The target is a response regulatory domain-containing protein from Pseudomonadota.

Target sequence: MYKYTLLYIEDNQANLELVQALLERRDDVSLLSAADGNQGLRLARAHGPDVILLDINLPDMNGMDLMRTLRADPATVHIPVMALSSNAFPRQIEKGSEAGFSRYMTKPFGFAEFTDALDALLRQAAQHRAATPAPGGALS

Starting binder sequence: MLTDEEILMELLTQILYIILFNKEAREKFDKSESEDEAYEVIRKALYELTPEEEREEVYELFERFRDEIKRYLWRFALKRRARRQ

Backbone model:
Amino acid sequence: MYKYTLLYIEDNQANLELVQALLERRDDVSLLSAADGNQGLRLARAHGPDVILLDINLPDMNGMDLMRTLRADPATVHIPVMALSSNAFPRQIEKGSEAGFSRYMTKPFGFAEFTDALDALLRQAAQHRAATPAPGGALS
Amino acid sequence: MLTDEEILMELLTQILYIILFNKEAREKFDKSESEDEAYEVIRKALYELTPEEEREEVYELFERFRDEIKRYLWRFALKRRARRQ
């Protein structure tokens, strides 16, 4: 049984397959995927993932707008989110931090870069779990 | 000081990028009929995409991790075939 759920919001199948392959050696993360921003928002609310990996360039909305929506909803406001983008200009990275992304990672990325970033997000999620008591451990 | 496992995982990640984002390499890889063929397709593709001054290191890494790469590539090839069906 996996300890954490990762929601990956990404419309590109090749990117999805890459992340699936990078996660294969882990036994602590279950992957849930959404092909567009609207599906991503629905899954985030319905499943309460521990962390979100978000492609900024989605077919139906801007990833920055999706981030704002997540942060406006009490059900998802706490979820650590990492942005993925093909563009890494300093202005775009600054905008990502201002929008509340925990991390901003550019494509292409290496194994260590991905793993270190994901582990950092999972530590944030673990800290939130510890700070948010639930009766009877229902959130296990 | 990278361990052998860390070096292998970085190499496998570069290999995944080739398969998933290079159309010519992907088509040859997906058509491979054996573990050896899949390995050679990817070894040649990575070699050709690598700047000349780094090619010796790539060659040495493929020889060093030959069995690990071959097993990984064939397992990945089988997974890709299963998904397309």
């Amino acid at each position: 049984m996996y300890k954490y759920t990762l929601l990956y919001i990404e419309d590109n199948q090749a990117n999805l397959e890459l992340v699936q392959a990078l996660l294969e050696r882990r036994d602590d993360v279950s992957l849930l995927s959404a092909a567009d921003g609207n599906q991503g928002l629905r899954l985030a609310r319905a499943h309460g993932p521990d962390v979100i990996l978000l492609d900024i360039n989605l077919p139906d909305m801007n990833g920055m707008d999706l981030m704002r929506t997540l942060r406006a909803d009490p059900a998802t406001v706490h979820i650590p989110v990492m942005a993925l983008s093909s563009n890494a200009f300093p202005r775009q990275i600054e905008k990502g931090s201002e929008a509340g992304f925990s991390r901003y990672m550019t494509k292409p990325f290496g194994f260590a870069e991905f793993t270190d970033a994901l582990d950092a997000l999972l530590r944030q999620a673990a800290q939130h779990r510890a700070a948010t008591p639930a009766p009877g451990g229902a959130l296990s | 000081m990278l361990t052998d496992e860390e070096i292998l995982m970085e190499l496998l990640t570069q290999i995944l990028y080739i398969i998933l984002f290079n159309k010519e390499a992907r088509e040859k890889f997906d058509k491979s009929e054996s573990e050896d063929e899949a390995y050679e397709v990817i070894r040649k593709a990575l070699y050709e995409l690598t700047p000349e001054e780094e090619r010796e290191e790539v060659y040495e890494l493929f020889e060093r991790f030959r069995d690990e790469i071959k097993r990984y590539l064939w397992r990945f090839a089988l997974k890709r075939r299963a998904r397309r069906q």

All structures here, and all verdicts on whether binding strengthens, weakens or holds steady, are computed rather than measured.

The first variant applies M9E/E52S/Y72F to the starting binder, our initial reference. Binder Met9 rests against target Arg25 and Phe111, binder Tyr72 grazes target Ala21 and Glu24, and binder Glu52 has no lasting contact. Predicted affinity is much lower. Glu9 keeps the packing and adds a salt bridge to target Arg25, but binder Glu10 loses its packing on target Phe111 and its hydrogen bonds to the backbone of Phe111 and Ala112. That loss probably outweighs the new charge pair, though which substitution causes it is unclear.

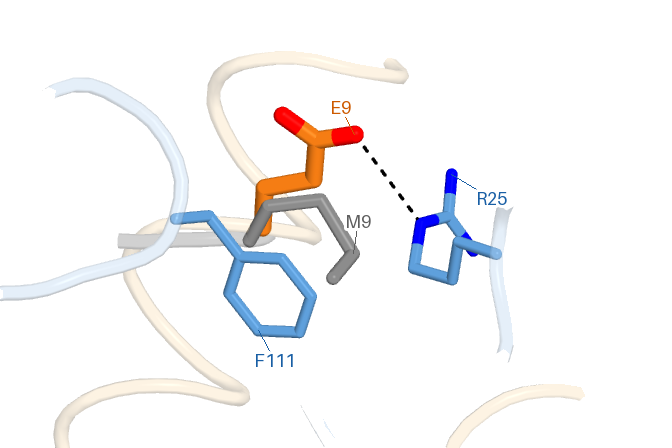
M9E beside target Arg25 and Phe111, with the old side chain gray, the new one orange and the target's residues blue. Each close-up shows one of several predicted models, with close polar atoms joined by dashes; only those that persist from model to model count as bonds in the text.

E10R/Y17F/R80P alters binder Glu10 itself. It also changes Tyr17, which lies against target Leu18 and Pro108 and hydrogen-bonds to the Phe109 backbone, and Arg80, which pairs with target Glu17. The modelled interface deteriorates severely, and the binder cannot be placed reliably. Each substitution is suspect: arginine cannot accept hydrogen bonds as glutamate does, phenylalanine lacks tyrosine's hydroxyl, and proline removes a charge while straining a helix.

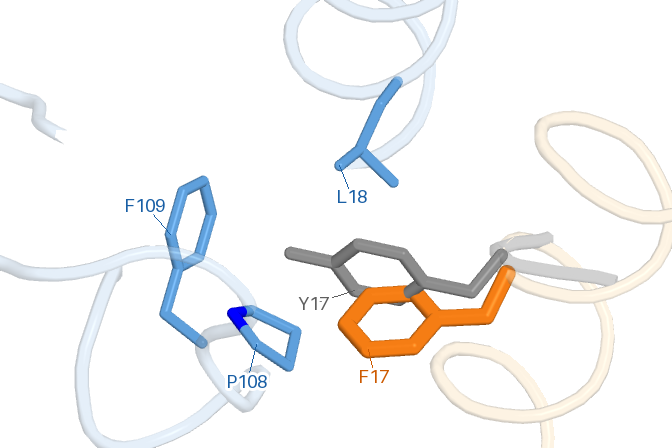
Y17F with target Leu18, Pro108 and Phe109, the variant superimposed on the reference pose.

In E5K/L20I/K79E, the binder's Glu5 and Lys79 start out in salt bridges with target Arg25 and Glu24, respectively, while its Leu20 sits against target Glu17 and Leu18. This variant underperforms badly in silico. No dependable complex emerges, but the charge reversals would set like charges face to face, a plausible cause that obscures any effect of isoleucine.

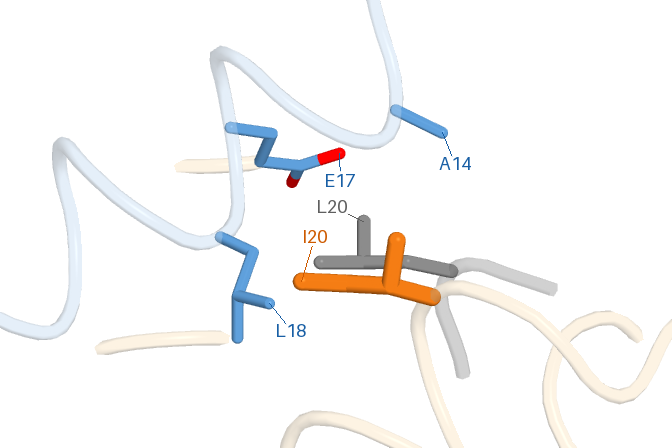
L20I with target Ala14, Glu17 and Leu18.

M9E/L11F/E33K revisits binder Met9, the neighbor of target Arg25 and Phe111, along with binder Leu11 and Glu33, neither of which steadily touches the target. The modelled interface improves, and this variant becomes the reference. Glu9 again bridges to target Arg25, but now binder Glu10 keeps its contacts, and binder Lys79 gains packing against target Glu24. Glutamate seems a reasonable fit, with methylene groups for packing and a charge that complements arginine. Still, M9E has appeared in both a loss and a gain, so it cannot simply take the credit.

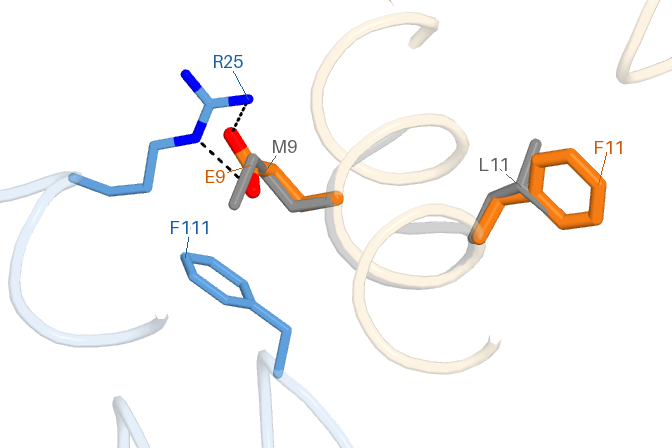
M9E and L11F, shown with target Arg25 and Phe111.

On this new background comes E9D/E10M/R83K. Binder Glu9 pairs with target Arg25, binder Glu10 holds the target backbone at Phe111 and Ala112, and binder Arg83, which originally met target Glu17 and Gln20, now pairs with Glu24. The combination is computed to be highly unfavorable, and its binding geometry is uncertain. Methionine's inability to reproduce the carboxylate's hydrogen bonds is a likely reason, although the other substitutions also shorten the reach of charged groups.

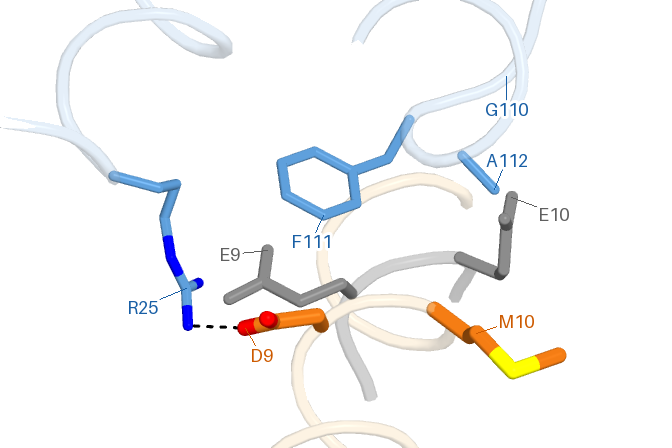
E9D and E10M near target Arg25, Gly110, Phe111 and Ala112.

T13D/L20E/Y72W changes binder Thr13, nestled against target Leu22 and Gly110; binder Leu20, against target Glu17 and Leu18; and binder Tyr72, which here brushes target Ala21 and Arg25. Predicted affinity falls sharply, with no trustworthy placement of the binder. Aspartate would bring a charge into a largely nonpolar spot, where shedding water is costly, and Glu20 would probably repel target Glu17.

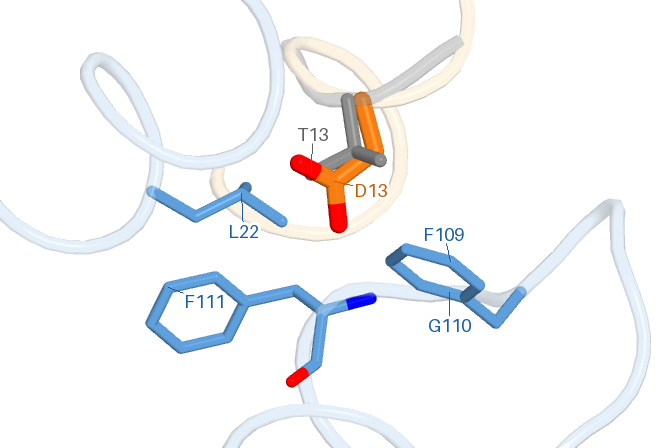
T13D overlaid on the reference pose, with target Leu22, Phe109, Gly110 and Phe111.

Next, E9R/L12M/K79R replaces binder Glu9, the partner of target Arg25, and binder Leu12, which just reaches the same arginine. It also replaces binder Lys79, which both packs and pairs with target Glu24. The variant falls far short of the reference in silico. Arg9 still touches target Phe111 but puts a positive charge beside Arg25. Met12 makes no persistent contact, and Arg79 keeps the salt bridge without the packing. Repulsion at position 9 is the most apparent explanation, though the smaller losses may contribute.

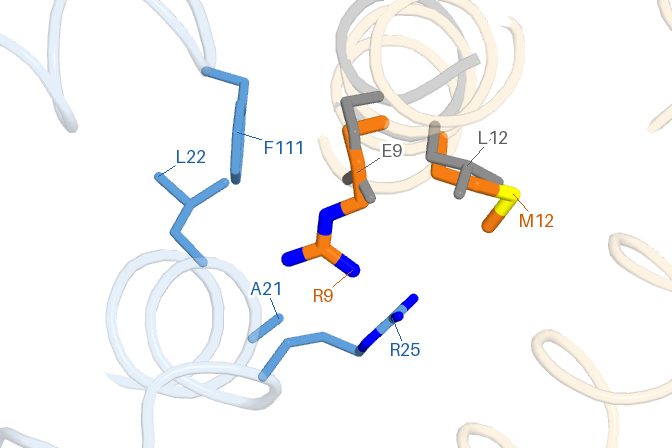
E9R and L12M with target Ala21, Leu22, Arg25 and Phe111.

T13I/F76N/R80K returns to binder Thr13, beside target Leu22 and Gly110. Binder Phe76 only skims target Ala21, while binder Arg80 forms a salt bridge with target Glu17. The modelled interface deteriorates greatly, leaving the new contacts unresolved. Isoleucine is branched like threonine but larger, and may not fit so close to the target backbone. Losing the aromatic ring at 76 or arginine's reach at 80 could matter too.

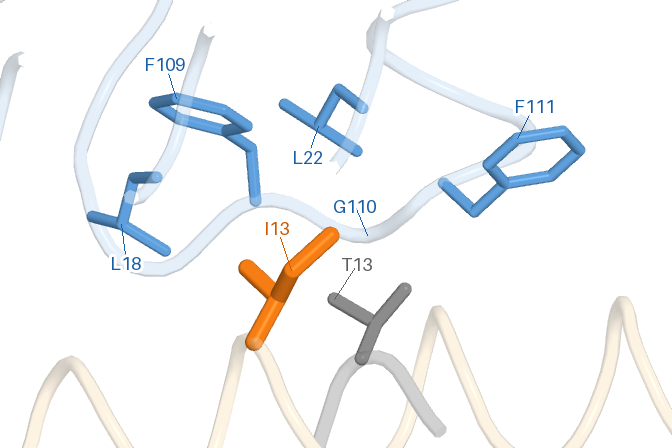
T13I among target Leu18, Leu22, Phe109, Gly110 and Phe111.

E10M/T13L/F21K lies entirely in the binder's first helix. There Glu10 engages the backbone of target Phe111 and Ala112, Thr13 meets target Leu22 and Gly110, and Phe21 covers target Ala14 and Asn15. Predicted affinity is far lower, and no convincing arrangement is found. The variant removes a hydrogen-bond acceptor, enlarges a small interface residue and trades a ring for a flexible cation, any of which might unseat the helix.

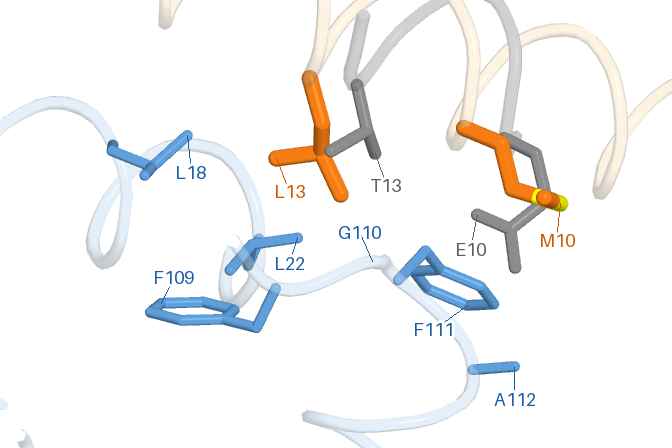
T13L and E10M with target Leu18, Leu22 and Phe109 through Ala112.

K79D/R80A/R83H moves to the binder's fourth helix, where Lys79 and Arg83 pair with target Glu24 and Arg80 pairs with target Glu17. These substitutions are computed to be strongly unfavorable. The binder has no well-defined position, but the chemistry suggests why: a basic patch facing target glutamates becomes an acid, a small neutral residue and a mostly uncharged histidine. The patch appears to matter as a group.

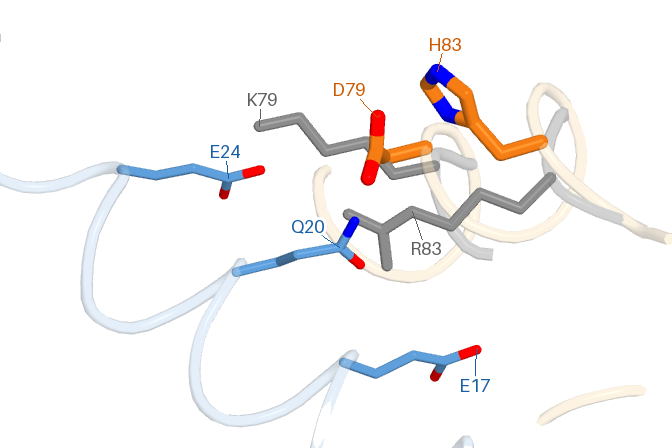
K79D and R83H placed on the reference pose, with target Glu17, Gln20 and Glu24.

E9M/F29Y/D30E restores the original residue at binder position 9, where glutamate contacts target Arg25 and Phe111. Binder Phe29 and Asp30, in the second helix, have no regular target partners. Predicted affinity is essentially unchanged, so the reference stays, Glu9 included. Met9 preserves the packing without the salt bridge, and binder Lys79 loses its packing on target Glu24. Unless the accompanying substitutions compensate, the salt bridge at position 9 seems to add little.

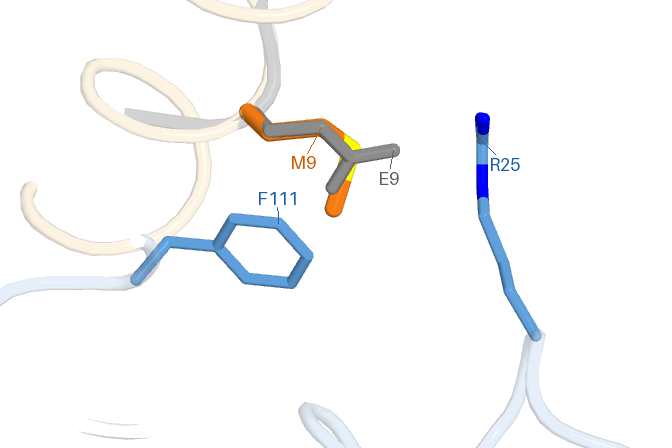
E9M beside target Arg25 and Phe111.

I18V/L46A/I69V trims hydrophobic side chains in the binder's first, third and fourth helices, none in sustained contact with the target. The variant outperforms the reference in silico and replaces it, so all three substitutions carry forward. The smaller residues make no steady target contacts either, so direct contacts do not explain the gain. The helices may settle together differently, but that is conjecture.

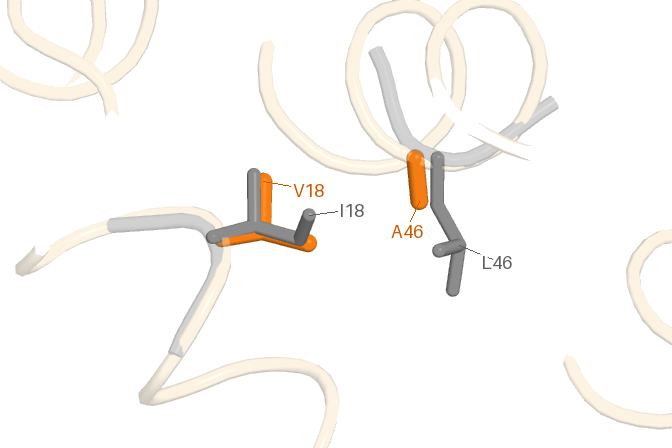
I18V and L46A in the binder, with no target residue near enough to draw.

In the updated reference, binder Leu20 lies across target Ala14, Glu17 and Leu18, binder Phe21 covers target Ala14 and Asn15, and binder Arg80 pairs with target Glu17. L20S/F21M/R80K changes all three. The modelled interface deteriorates drastically, and the binder's orientation is left in doubt. Small, polar serine and flexible methionine probably cover this part of the target helix poorly, and lysine may be an imperfect stand-in for arginine.

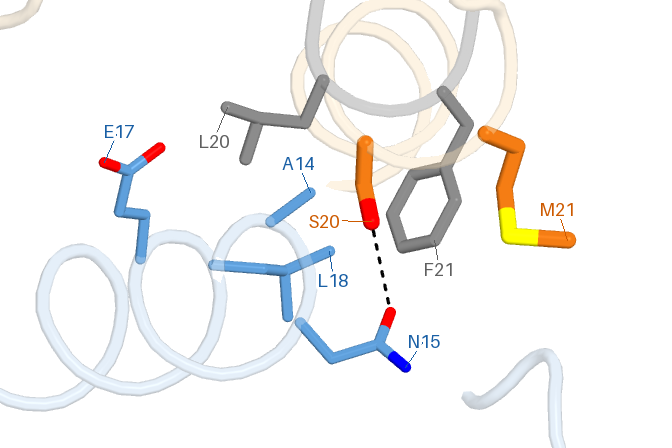
L20S and F21M with target Ala14, Asn15, Glu17 and Leu18.

L12F/L20V/K79R alters binder Leu12, at the fringe of target Arg25; binder Leu20, on target Ala14, Glu17 and Leu18; and binder Lys79, alongside target Glu24. Predicted affinity drops steeply, with no reliable structure to inspect. Since charge and hydrophobic character are conserved, shape is the likely issue. Valine reaches less far than leucine and is less comfortable in a helix, while the larger phenylalanine and arginine may fit awkwardly.

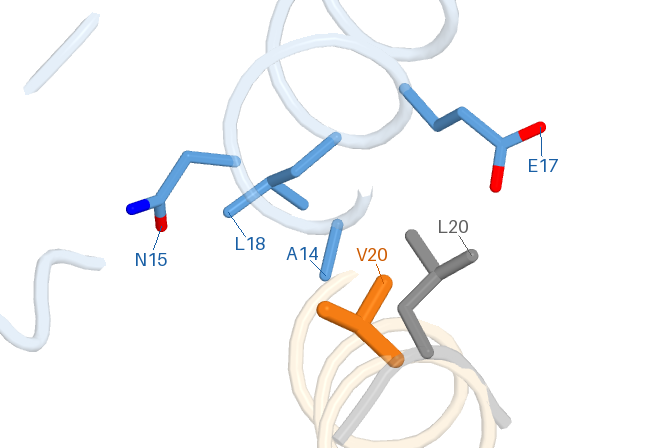
L20V superimposed on the reference pose, with target Ala14, Asn15, Glu17 and Leu18.

L12K/R83A/R84M replaces binder Arg83, the partner of target Glu24, together with binder Leu12 and Arg84, which lightly touch target Arg25 and Glu17, respectively. In silico, it underperforms by a wide margin. Lys12 brings a positive charge close to target Arg25, and neither Ala83 nor Met84 holds a contact. Added repulsion and lost attraction probably combine, suggesting that even a marginal position can be costly when its charge clashes.

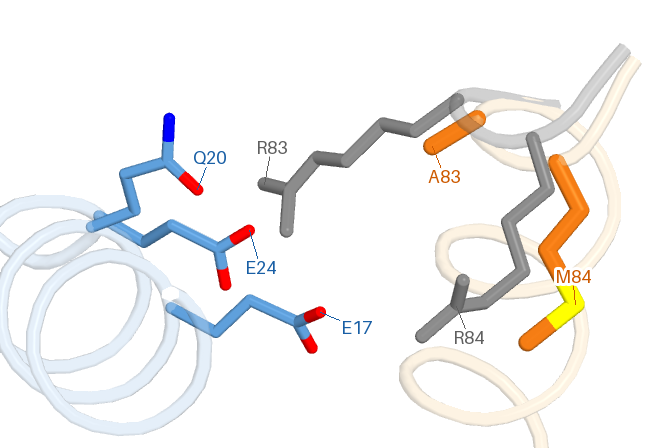
R83A and R84M with target Glu17, Gln20 and Glu24.

Y17F/F21W/R83N exchanges binder Tyr17, which meets target Leu18, Pro108 and the Phe109 backbone; binder Phe21, over target Ala14 and Asn15; and binder Arg83, paired with target Glu24. The set is computed to be very unfavorable. Phe17 packs against the same target residues but loses the hydrogen bond, and Asn83 disengages. Trp21 hydrogen-bonds to target Asn15 and shifts its packing to Lys107 and Pro108, while binder Thr13 moves from target Gly110 to Phe111. The new contacts apparently do not make up for those lost.

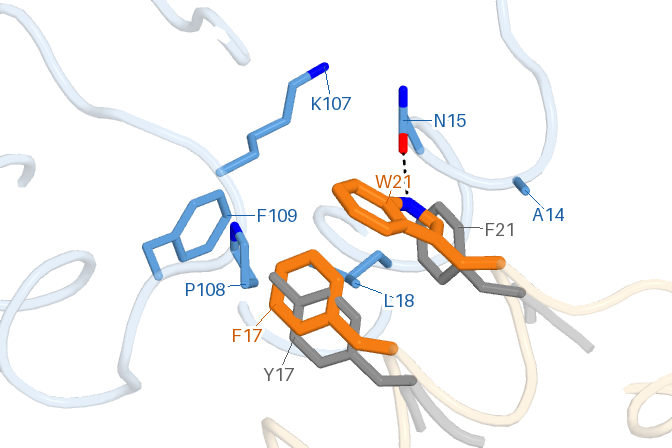
Y17F and F21W with target Ala14, Asn15, Leu18, Lys107, Pro108 and Phe109.

With E9D/L20K/R83D, the affected binder residues are Glu9 and Arg83, bridged to target Arg25 and Glu24, and Leu20, spanning target Ala14, Glu17 and Leu18. Predicted affinity is much lower, and the complex cannot be modelled with confidence. Asp83 would probably repel target Glu24. Lys20 could in principle pair with target Glu17, but would likely be a poor replacement for leucine on the nonpolar surface beside it.

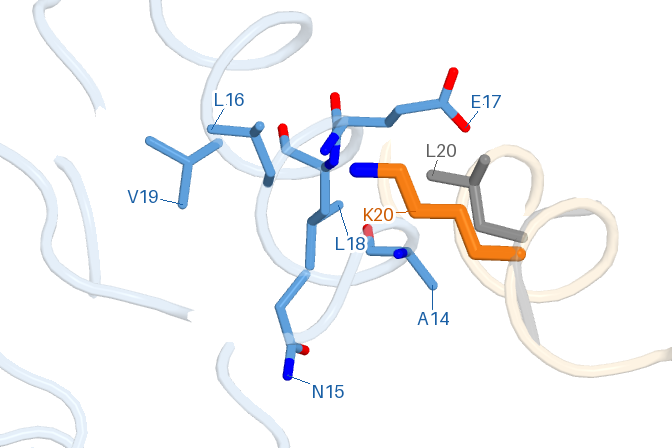
L20K laid over the reference pose, with target Ala14 through Val19.

Y17W/R83H/R84Q changes binder Tyr17, which touches target Leu18 and Pro108 and bonds to the Phe109 backbone. It also changes binder Arg83, paired with target Glu24, and binder Arg84, just within reach of target Glu17. The modelled interface deteriorates substantially. Trp17 retains the backbone hydrogen bond and extends its packing to target Lys107 and Phe109, whereas His83 merely grazes target Gln13 and Gln84 has no stable partner. Lost positive charge is a plausible cause, although a cost from the larger ring cannot be excluded.

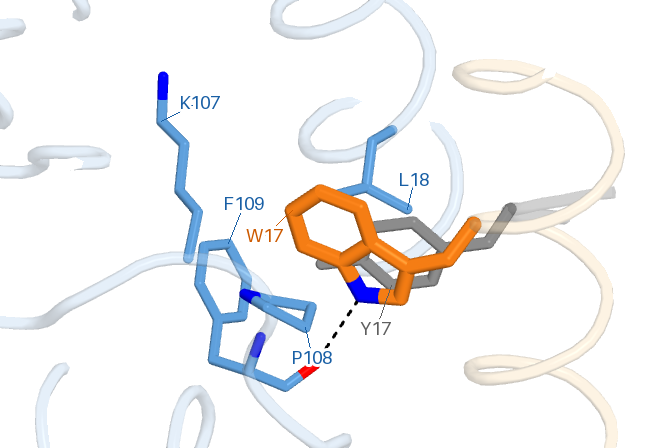
Y17W with target Leu18, Lys107, Pro108 and Phe109.

The best design overall carries M9E/L11F/I18V/E33K/L46A/I69V. Its predicted affinity is higher than the starting binder's, and its interface is modelled with confidence.

Final binder sequence: MLTDEEILEEFLTQILYVILFNKEAREKFDKSKSEDEAYEVIRKAAYELTPEEEREEVYELFERFRDEVKRYLWRFALKRRARRQ

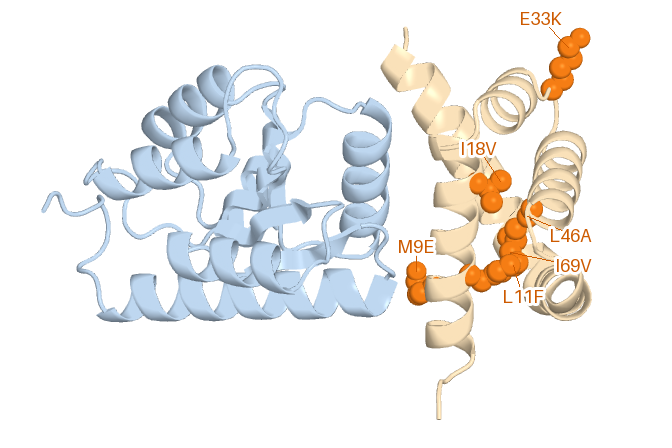
The whole final complex, with the target pale blue, the binder pale orange and side chains that differ from the start as orange spheres.

For this target, the predictions favor a closely fitted first helix supported by a basic fourth helix. Because substitutions always come in groups, the preferences at individual positions remain inferences. Binder Glu10 supplies a carboxylate for the backbone of target Phe111 and Ala112, and binder Tyr17 provides a ring for target Leu18 and Pro108, plus a hydrogen bond to the Phe109 backbone. Small, uncharged Thr13 fits against target Leu22 and Gly110. The binder's hydrophobic Leu16, Leu20 and Phe21 cover the target helix from Ala14 to Ala21. Binder position 9 accepts glutamate or methionine, both long enough to lie along target Arg25 and Phe111, and binder Tyr72 also rests on that arginine. On the fourth helix, Lys79 and Arg83 complement target Glu24, and Arg80 complements target Glu17.

The predictions disfavor positive charge near target Arg25, acids facing target Glu17 or Glu24, and loss of the backbone hydrogen bonds. They also disfavor variants that add bulk or charge at binder position 13, replace binder Leu20 or thin out the basic patch. What they favor is keeping these contact residues intact while adjusting positions that do not directly touch the target.